A tryptophan one residue from the C-terminus of the gene 1.2 protein of Enterobacteria phage T3 marked the site addressed by a nanobody (VHH) binder. The site joined the helix bearing this tryptophan to a neighboring set of strands. All structures and binding outcomes reported here came from computation, not from measurement.

Target sequence: MMMGRIYSGNLNDYKDAVARLQEDHDVTVKMESFSYENPAKMCRSCGEVLSVFTRSGHLVASRTFEHSDSDVQINAQTAWLRKVHSELKHWK

Starting binder sequence: QVQLVESGGGLVQAGGSLRLSCAASGFTGSIPLMAWFRRAPGKEREFVAAILIRPNIPFYTDSVKGRFTISRDHAKNTVSLQMNSLRPEDTAVYYCAAMDEESEGPLLIELEYWGQGTRVTVSA

Here is the predicted structure of the unmutated complex.
Amino acid sequence: MMMGRIYSGNLNDYKDAVARLQEDHDVTVKMESFSYENPAKMCRSCGEVLSVFTRSGHLVASRTFEHSDSDVQINAQTAWLRKVHSELKHWK
Amino acid sequence: QVQLVESGGGLVQAGGSLRLSCAASGFTGSIPLMAWFRRAPGKEREFVAAILIRPNIPFYTDSVKGRFTISRDHAKNTVSLQMNSLRPEDTAVYYCAAMDEESEGPLLIELEYWGQGTRVTVSA
């Protein structure tokens, strides 16, 4: 019963945030979609896990974004990616 | 007051197993992520494994995949690291770390809460 993903928010800002993070800090951004059925509820919960990895595969950052519809809410994800980008400037 | 307490370290021969535990207390809200890092003598801390609490997704550094398993103990509010097929290069102090939902920064290496560490020594 999974529906295709539709993006709500500024997709160009999201793509730019991903590209800048990957290029400036030599990392890989991955997004994994998930949903789970709750037999006690009449609806499904949906979400995305964003993860940032070094070239060597070490996890640098990860965060879950949950929503109650099938639309991916990307403005919050963009803000988080920009925060990761900013914090990595100071990381040794 | 937040505390993370590791246990389960020790001395073991190569090929052996150990199970580390990390007990979290004093958190007022949910703990979205818990992680294990390790530091070998003369080296910086390095990422070993992490687990997101919702959804329950584990992550592993490449060198431990297939040998280590991170899991949550529902009965004890703990996170565990089962370490199998141990090698001498796994020798380190292992640290538990946790993300507070209101943490200042998103980076795992700069997580706000850390335990004191538990020593694991793997003899050849």

Residues were numbered sequentially along each chain, not by an antibody scheme. In the starting model, the binder's CDR2 lay on the target's strands, while CDR3 reached from target Val60 to the helical residues between Trp80 and Trp91. Each design was made from the template, meaning the best sequence up to that point.

The first design carried Ile109Asp, replacing a CDR3 isoleucine that rested against target Trp91. Predicted binding was essentially unchanged, and the template was kept. The aspartate only grazed the indole ring, suggesting that hydrophobic contact from this position was dispensable.

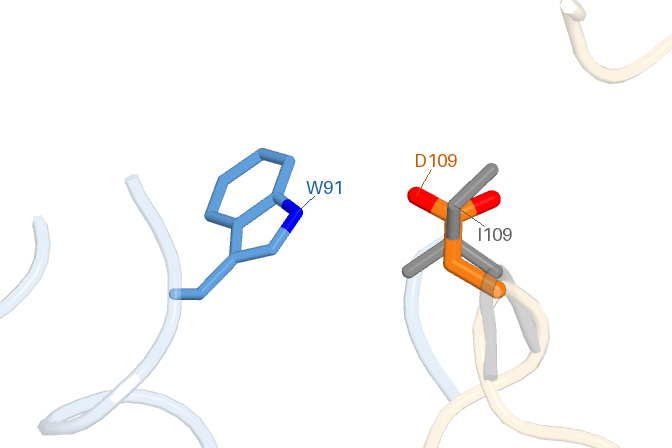
Ile109Asp beside target Trp91, with the old side chain in gray, the new one in orange and the target in blue. Throughout, dashed lines are the polar contacts of just the one model drawn; the text counts only contacts that most of the models share.

Glu104Asp shortened a CDR3 side chain that lightly touched target Lys83. The calculation showed no preference, and the mutation was not adopted. Asp104 formed a backbone hydrogen bond with Lys83, while binder Pro55 lost contact with target Thr64.

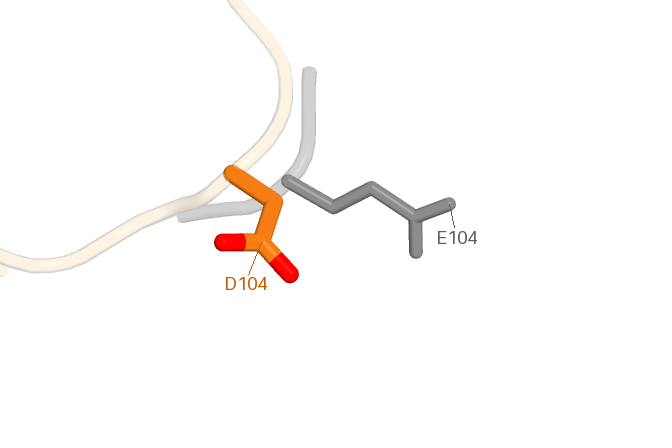
Glu104Asp, with no target residue near enough to be drawn.

In CDR2, Arg54Ser replaced an arginine that made a backbone hydrogen bond to target Thr64 and lay against target Glu66 in a salt bridge. The mutation was predicted to impair binding. The complex could not be modelled reliably, but loss of the charge pair was a plausible cost in this template.

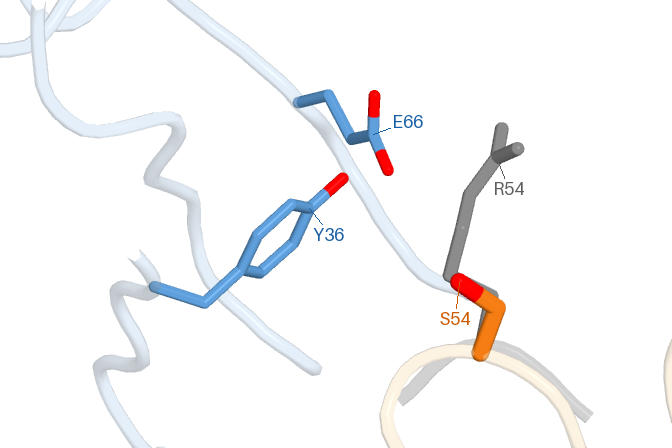
Arg54Ser with target Tyr36 and Glu66.

Arg54Asn/Leu108Val/Ile109Pro altered the same arginine, the isoleucine on target Trp91, and a leucine that contacted target Leu59, Val60 and Ala61 and paired its backbone with that of Val60. This design was expected to be a weaker binder. No dependable pose emerged, and either the missing salt bridge or a proline constraint beside the backbone pairing could have contributed.

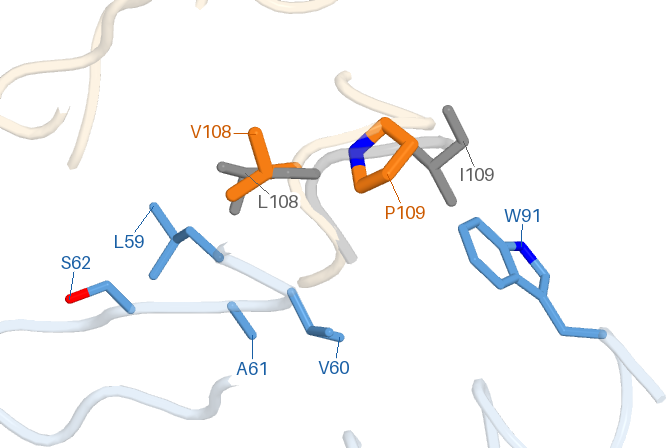
Leu108Val/Ile109Pro with target Leu59, Val60, Ala61, Ser62 and Trp91.

Pro106Phe changed the CDR3 proline that sat against Trp80, Lys83, Val84 and Glu87 of the target helix. The calculation disfavored it and left the binder's position uncertain. A phenyl ring may have been too large for a residue held so close to the helix.

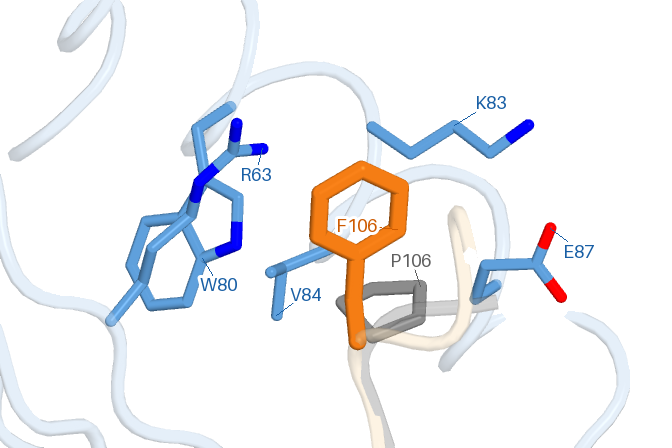
Pro106Phe with target Arg63, Trp80, Lys83, Val84 and Glu87.

The next design was Leu52Tyr/Leu107Arg/Glu110Met. Binder Leu52 had touched target Val49, Leu107 had lain among target Glu87, Leu88 and Trp91, and Glu110 had contacted Trp91 near the like charge of Glu87. The combination was expected to reduce affinity sharply. New contacts could not be assigned, although added bulk at position 52 and a charge at 107 were both plausible disruptions of nonpolar packing.

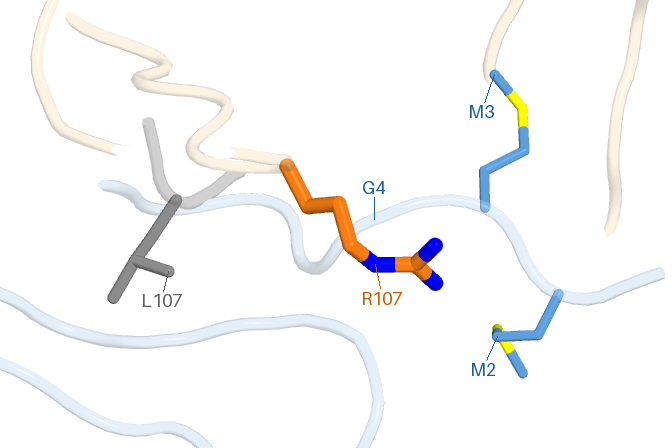
Leu107Arg with target Met2, Met3 and Gly4, the old binder superimposed on the new pose.

Arg54Thr/Leu107Tyr/Leu108Trp exchanged the partner of target Glu66 and put aromatic rings in place of the leucines on the target's helix and its Leu59 to Ala61 segment. It was strongly disfavored by the calculation. In the absence of a trustworthy pose, crowding in CDR3 was only a possible explanation, inseparable from the loss of the arginine.

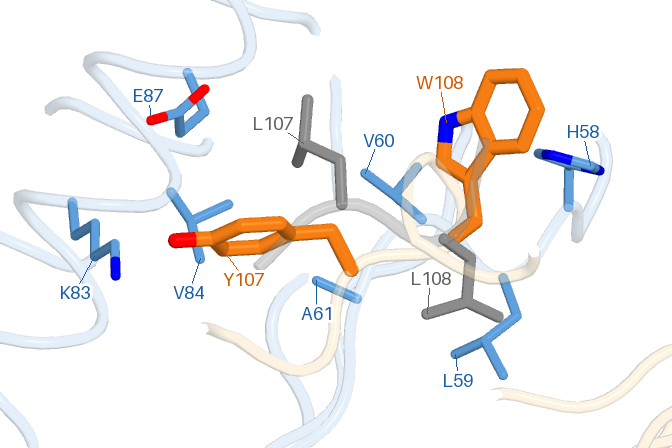
Leu107Tyr/Leu108Trp with target His58 to Ala61, Lys83, Val84 and Glu87.

Met99His/Glu104Tyr/Leu107Val changed two residues in marginal contact with target Ser62 and Lys83, respectively, along with the leucine beside target Leu88 and Trp91. Weaker binding was predicted, so the starting sequence remained the template. The interface was poorly defined. Valine may have fallen short of the surface that leucine reached, but its effect was not isolated.

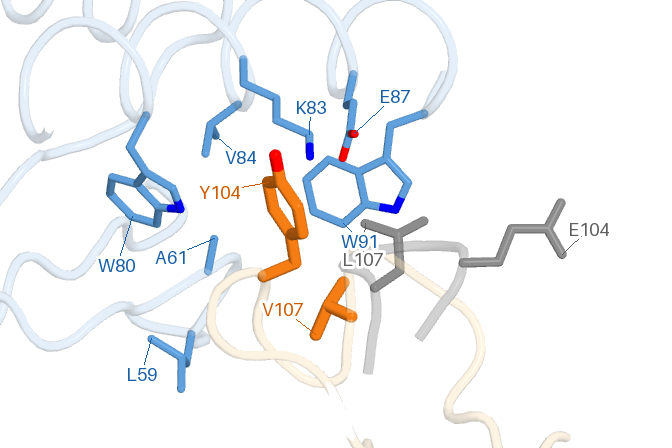
Glu104Tyr/Leu107Val with target residues including Lys83, Glu87 and Trp91, the old binder superimposed on the new pose.

Ile57Met/Leu108Val/Ile109Asp altered a CDR2 isoleucine on target Val49, the leucine paired with target Val60, and the isoleucine on target Trp91. It was expected to be a much stronger binder and became the template. Met57 retained Val49 and also reached target Glu32. Val108 gave up target Ala61 but kept Leu59, Val60 and the backbone pairing. Asp109 only brushed target His58 and Trp91, and binder Glu110 lost its packing against Trp91. Because Ile109Asp alone had been neutral, the gain probably involved the longer reach at 57 or the strand-favoring valine at 108, which were not separated.

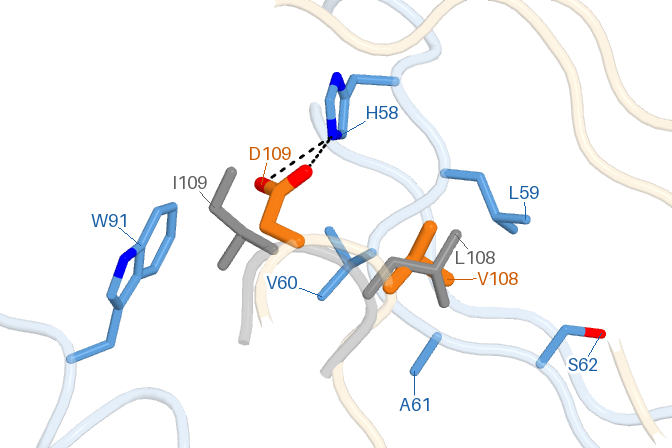
Leu108Val/Ile109Asp with target His58 to Ser62 and Trp91.

On this template, Pro106Thr replaced the proline lying against target Trp80, Lys83, Val84 and Glu87. Expected affinity stayed about the same, and proline was retained. Threonine made only glancing contact with target Ala61 and Glu87. Gains elsewhere may have compensated, as binder Phe47, Arg54 and Phe59 formed new interactions with target His58, Tyr36 and Ser51, respectively.

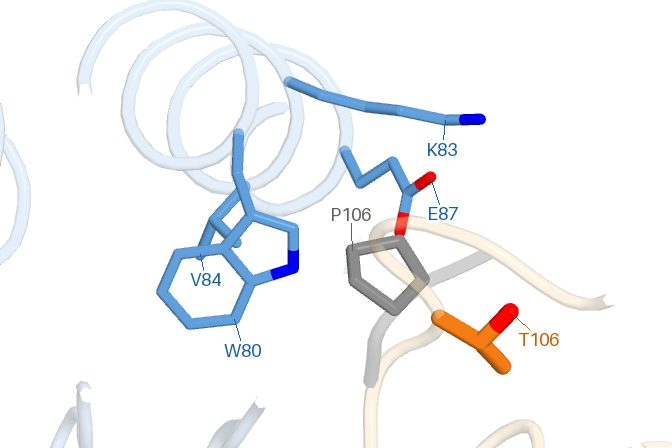
Pro106Thr with target Trp80, Lys83, Val84 and Glu87.

Met57Arg placed a positive charge where methionine had touched target Glu32 and Val49. It was predicted to improve binding and was carried forward. Arg57 traded that packing for a salt bridge with Glu32, and binder Phe59 gained contact with target Ser51. A long cationic side chain apparently suited this acidic strand position better than a neutral one.

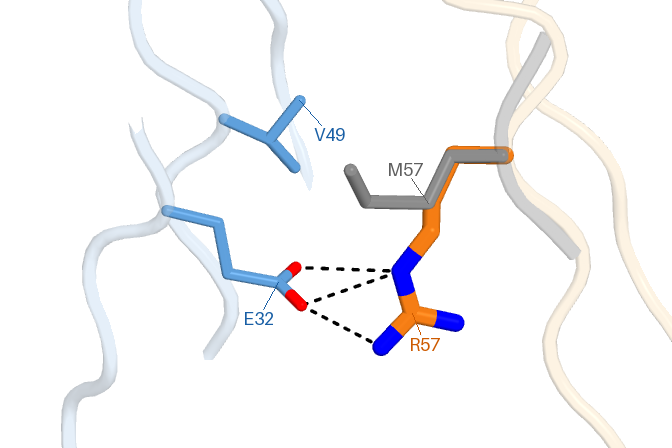
Met57Arg with target Glu32 and Val49.

Asp109Ile restored the original residue in place of an aspartate that now only skimmed target His58. The reversion was neither favored nor disfavored by the calculation, so Asp109 stayed. Isoleucine again rested on target Trp91, supporting the inference that this particular contact added little.

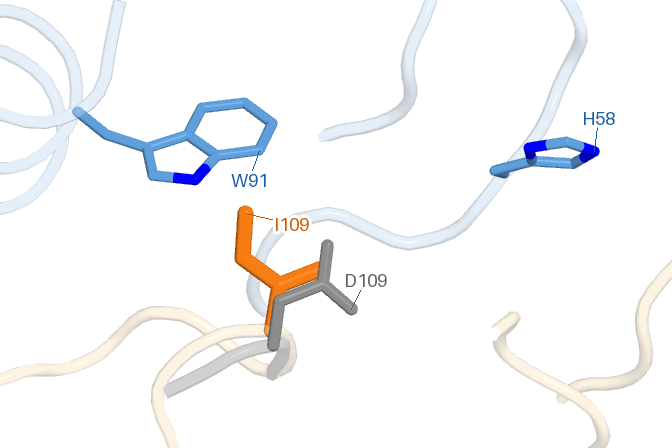
Asp109Ile with target His58 and Trp91.

Leu52Tyr was then examined alone, at a leucine that contacted target Val49 and Ser62. It was predicted to impair binding severely. No reliable complex was obtained, but the larger, more polar ring probably did not fit against the strands. This mutation might also have sufficed to explain the result for Leu52Tyr/Leu107Arg/Glu110Met.

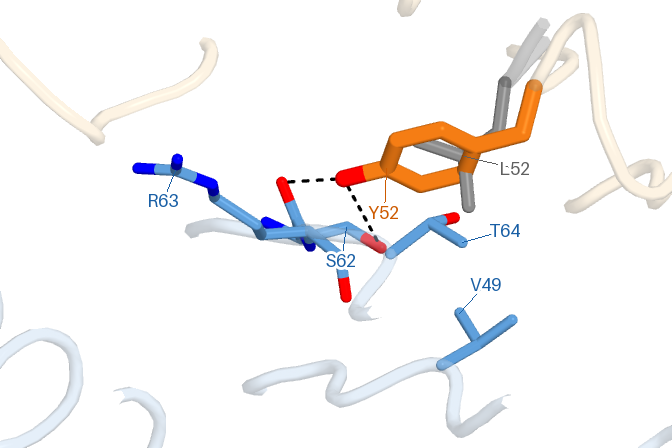
Leu52Tyr with target Val49, Ser62, Arg63 and Thr64.

Arg54Met removed the charge from the residue bonded to target Thr64 and Glu66. The calculation rated it level with the template, which was kept. Methionine preserved the backbone hydrogen bond and settled against target Phe34 and Tyr36, while binder Glu104 gained a salt bridge to target Lys83. These may have offset the missing Glu66 pair and the lost contacts with target Ser51 and Ser62.

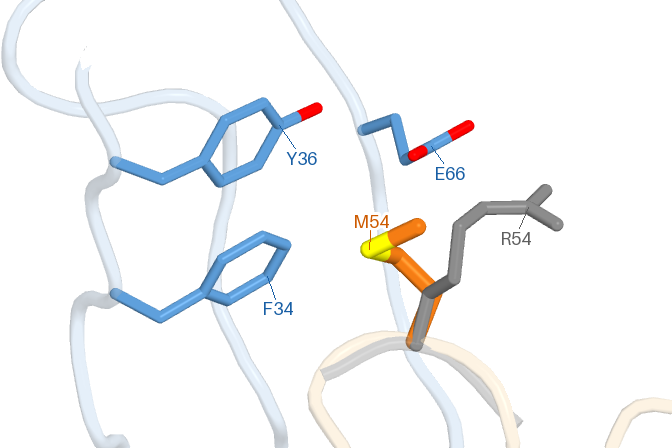
Arg54Met with target Phe34, Tyr36 and Glu66.

Arg54Ser was revisited on the current template, again removing the salt bridge to target Glu66. This time little change in affinity was expected, and arginine was left in place. Serine kept the backbone hydrogen bond to target Thr64 and hydrogen-bonded to Glu66. The mutations adopted since the earlier attempt may have made the interface less dependent on Arg54.

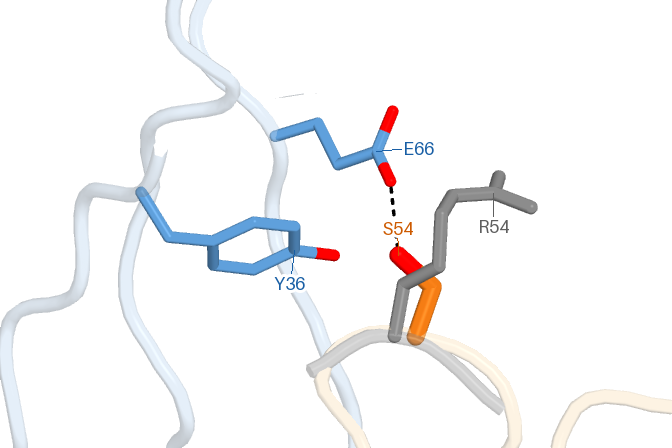
Arg54Ser beside target Tyr36 and Glu66.

Glu102Asp shortened a CDR3 residue that had no persistent contact with the target. Predicted binding was comparable, and the template stood. Aspartate likewise made no lasting contact. Binder Phe47 lost its packing against target Leu59 and binder Arg54 its salt bridge, without evident cost.

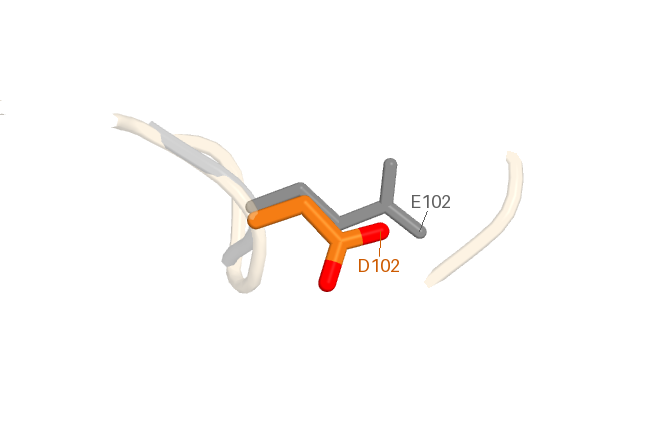
Glu102Asp, with no target residue within drawing range.

Arg54Ser/Asp109Ala/Glu110Ala removed the arginine paired with target Glu66, the aspartate near target His58, and the glutamate that lay on target Trp91 close to Glu87. The design was expected to be a far weaker binder and was set aside. It gave no credible pose, so contacts did not explain the loss. As Arg54Ser alone had been tolerated on this template, the alanines or their combination with it were implicated.

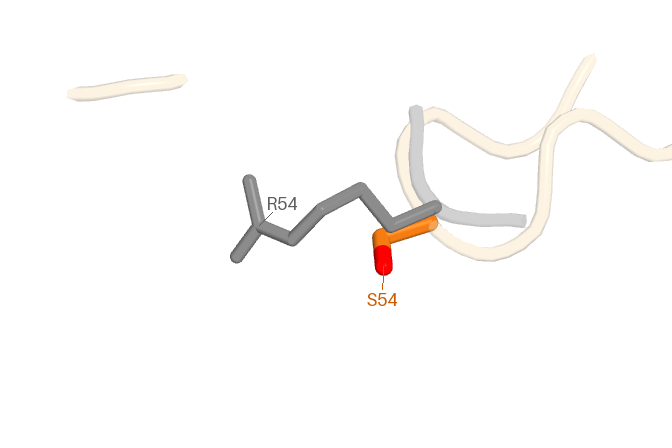
Arg54Ser, with the old binder superimposed on the new pose and no target residue near enough to be drawn.

Gly105Ser/Pro106Thr/Glu110Ala changed residues facing the target helix. The glycine had grazed target Lys83, the proline had contacted Lys83, Val84 and Glu87, and the glutamate had rested on Trp91 near Glu87. The combination was expected to enhance affinity and became the template. Thr106 kept the proline's contacts and added backbone and side-chain hydrogen bonding to Glu87, which Ser105 touched lightly. Ala110 stayed against Trp91, while binder Phe47 left target Leu59. Offering Glu87 a hydrogen-bond partner while removing a nearby negative charge was a likely explanation. No single mutation could be credited, however, and Pro106Thr alone had been neutral on an earlier template.

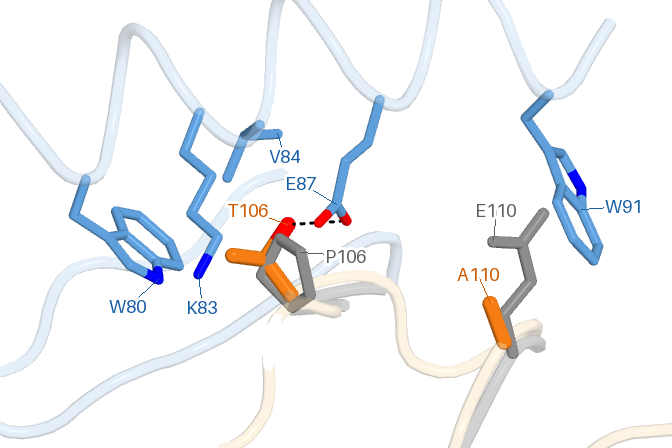
Pro106Thr/Glu110Ala with target Trp80, Lys83, Val84, Glu87 and Trp91.

Gly29Ala/Arg54Ser/Met99Asp altered a CDR1 and a CDR3 residue without stable target contacts, together with the arginine that now engaged target Tyr36, Thr64 and Glu66. No appreciable change in binding was predicted, and the template was retained. Ser54 hydrogen-bonded to Tyr36 and kept the backbone bond to Thr64, perhaps making up for the salt bridge. Ala29 and Asp99 formed no lasting contacts, and binder Thr106 lost its packing against target Val84.

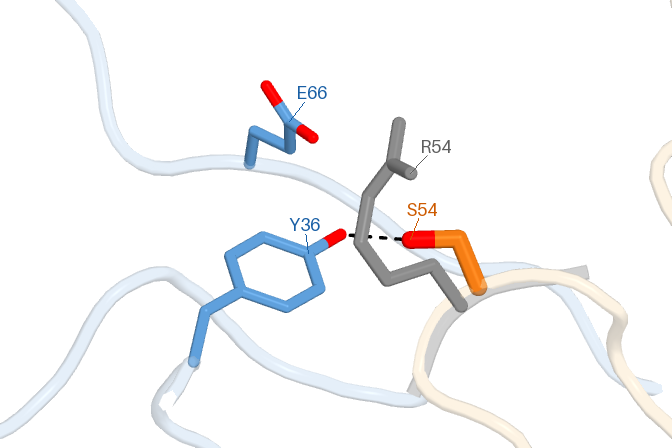
Arg54Ser shown with target Tyr36 and Glu66.

The best design overall carried Ile57Arg/Gly105Ser/Pro106Thr/Leu108Val/Ile109Asp/Glu110Ala relative to the start. It was expected to be a much stronger binder than the starting nanobody, and its interface was modelled with confidence.

Final binder sequence: QVQLVESGGGLVQAGGSLRLSCAASGFTGSIPLMAWFRRAPGKEREFVAAILIRPNRPFYTDSVKGRFTISRDHAKNTVSLQMNSLRPEDTAVYYCAAMDEESESTLVDALEYWGQGTRVTVSA

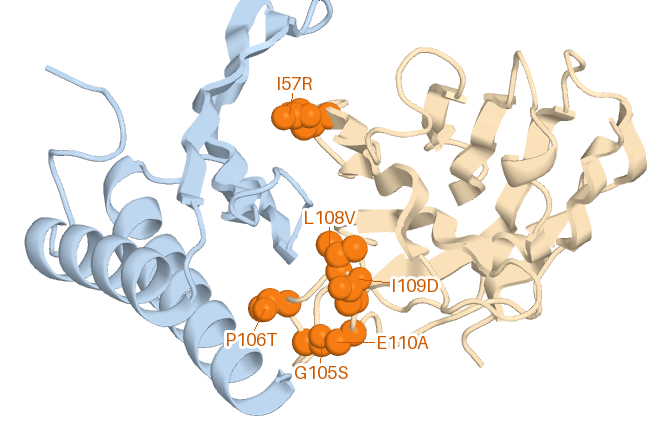
The whole final complex, with the target in pale blue, the binder in pale orange and the side chains that differ from the start as orange spheres.

On the target's strands, the predictions favored leucine at binder position 52 against target Val49 and Ser62, and a long cationic residue at 57 opposite target Glu32. Binder Pro55 and Phe59, which were never varied, covered target Phe34, Val49, Phe53 and Leu59. Position 54 supplied a backbone hydrogen bond to target Thor64. Arginine there added a salt bridge to target Glu66 and was preferred to serine at the start, although serine and methionine were tolerated after other positions had changed.

In CDR3, the predictions favored a compact residue at 106 against the helix, with threonine bonding to target Glu87 when accompanied by Ser105 and an uncharged Ala110. The preferred design also kept Leu107 against target Leu88 and Trp91, and a modest aliphatic residue at 108 whose backbone paired with target Val60. Position 109 accepted either isoleucine or aspartate. The calculation argued against aromatic bulk at 52 and 106 and, on the evidence of combined mutations only, against replacing Leu107, placing tryptophan at 108 or proline at 109, and stripping the charges from 54, 109 and 110 together.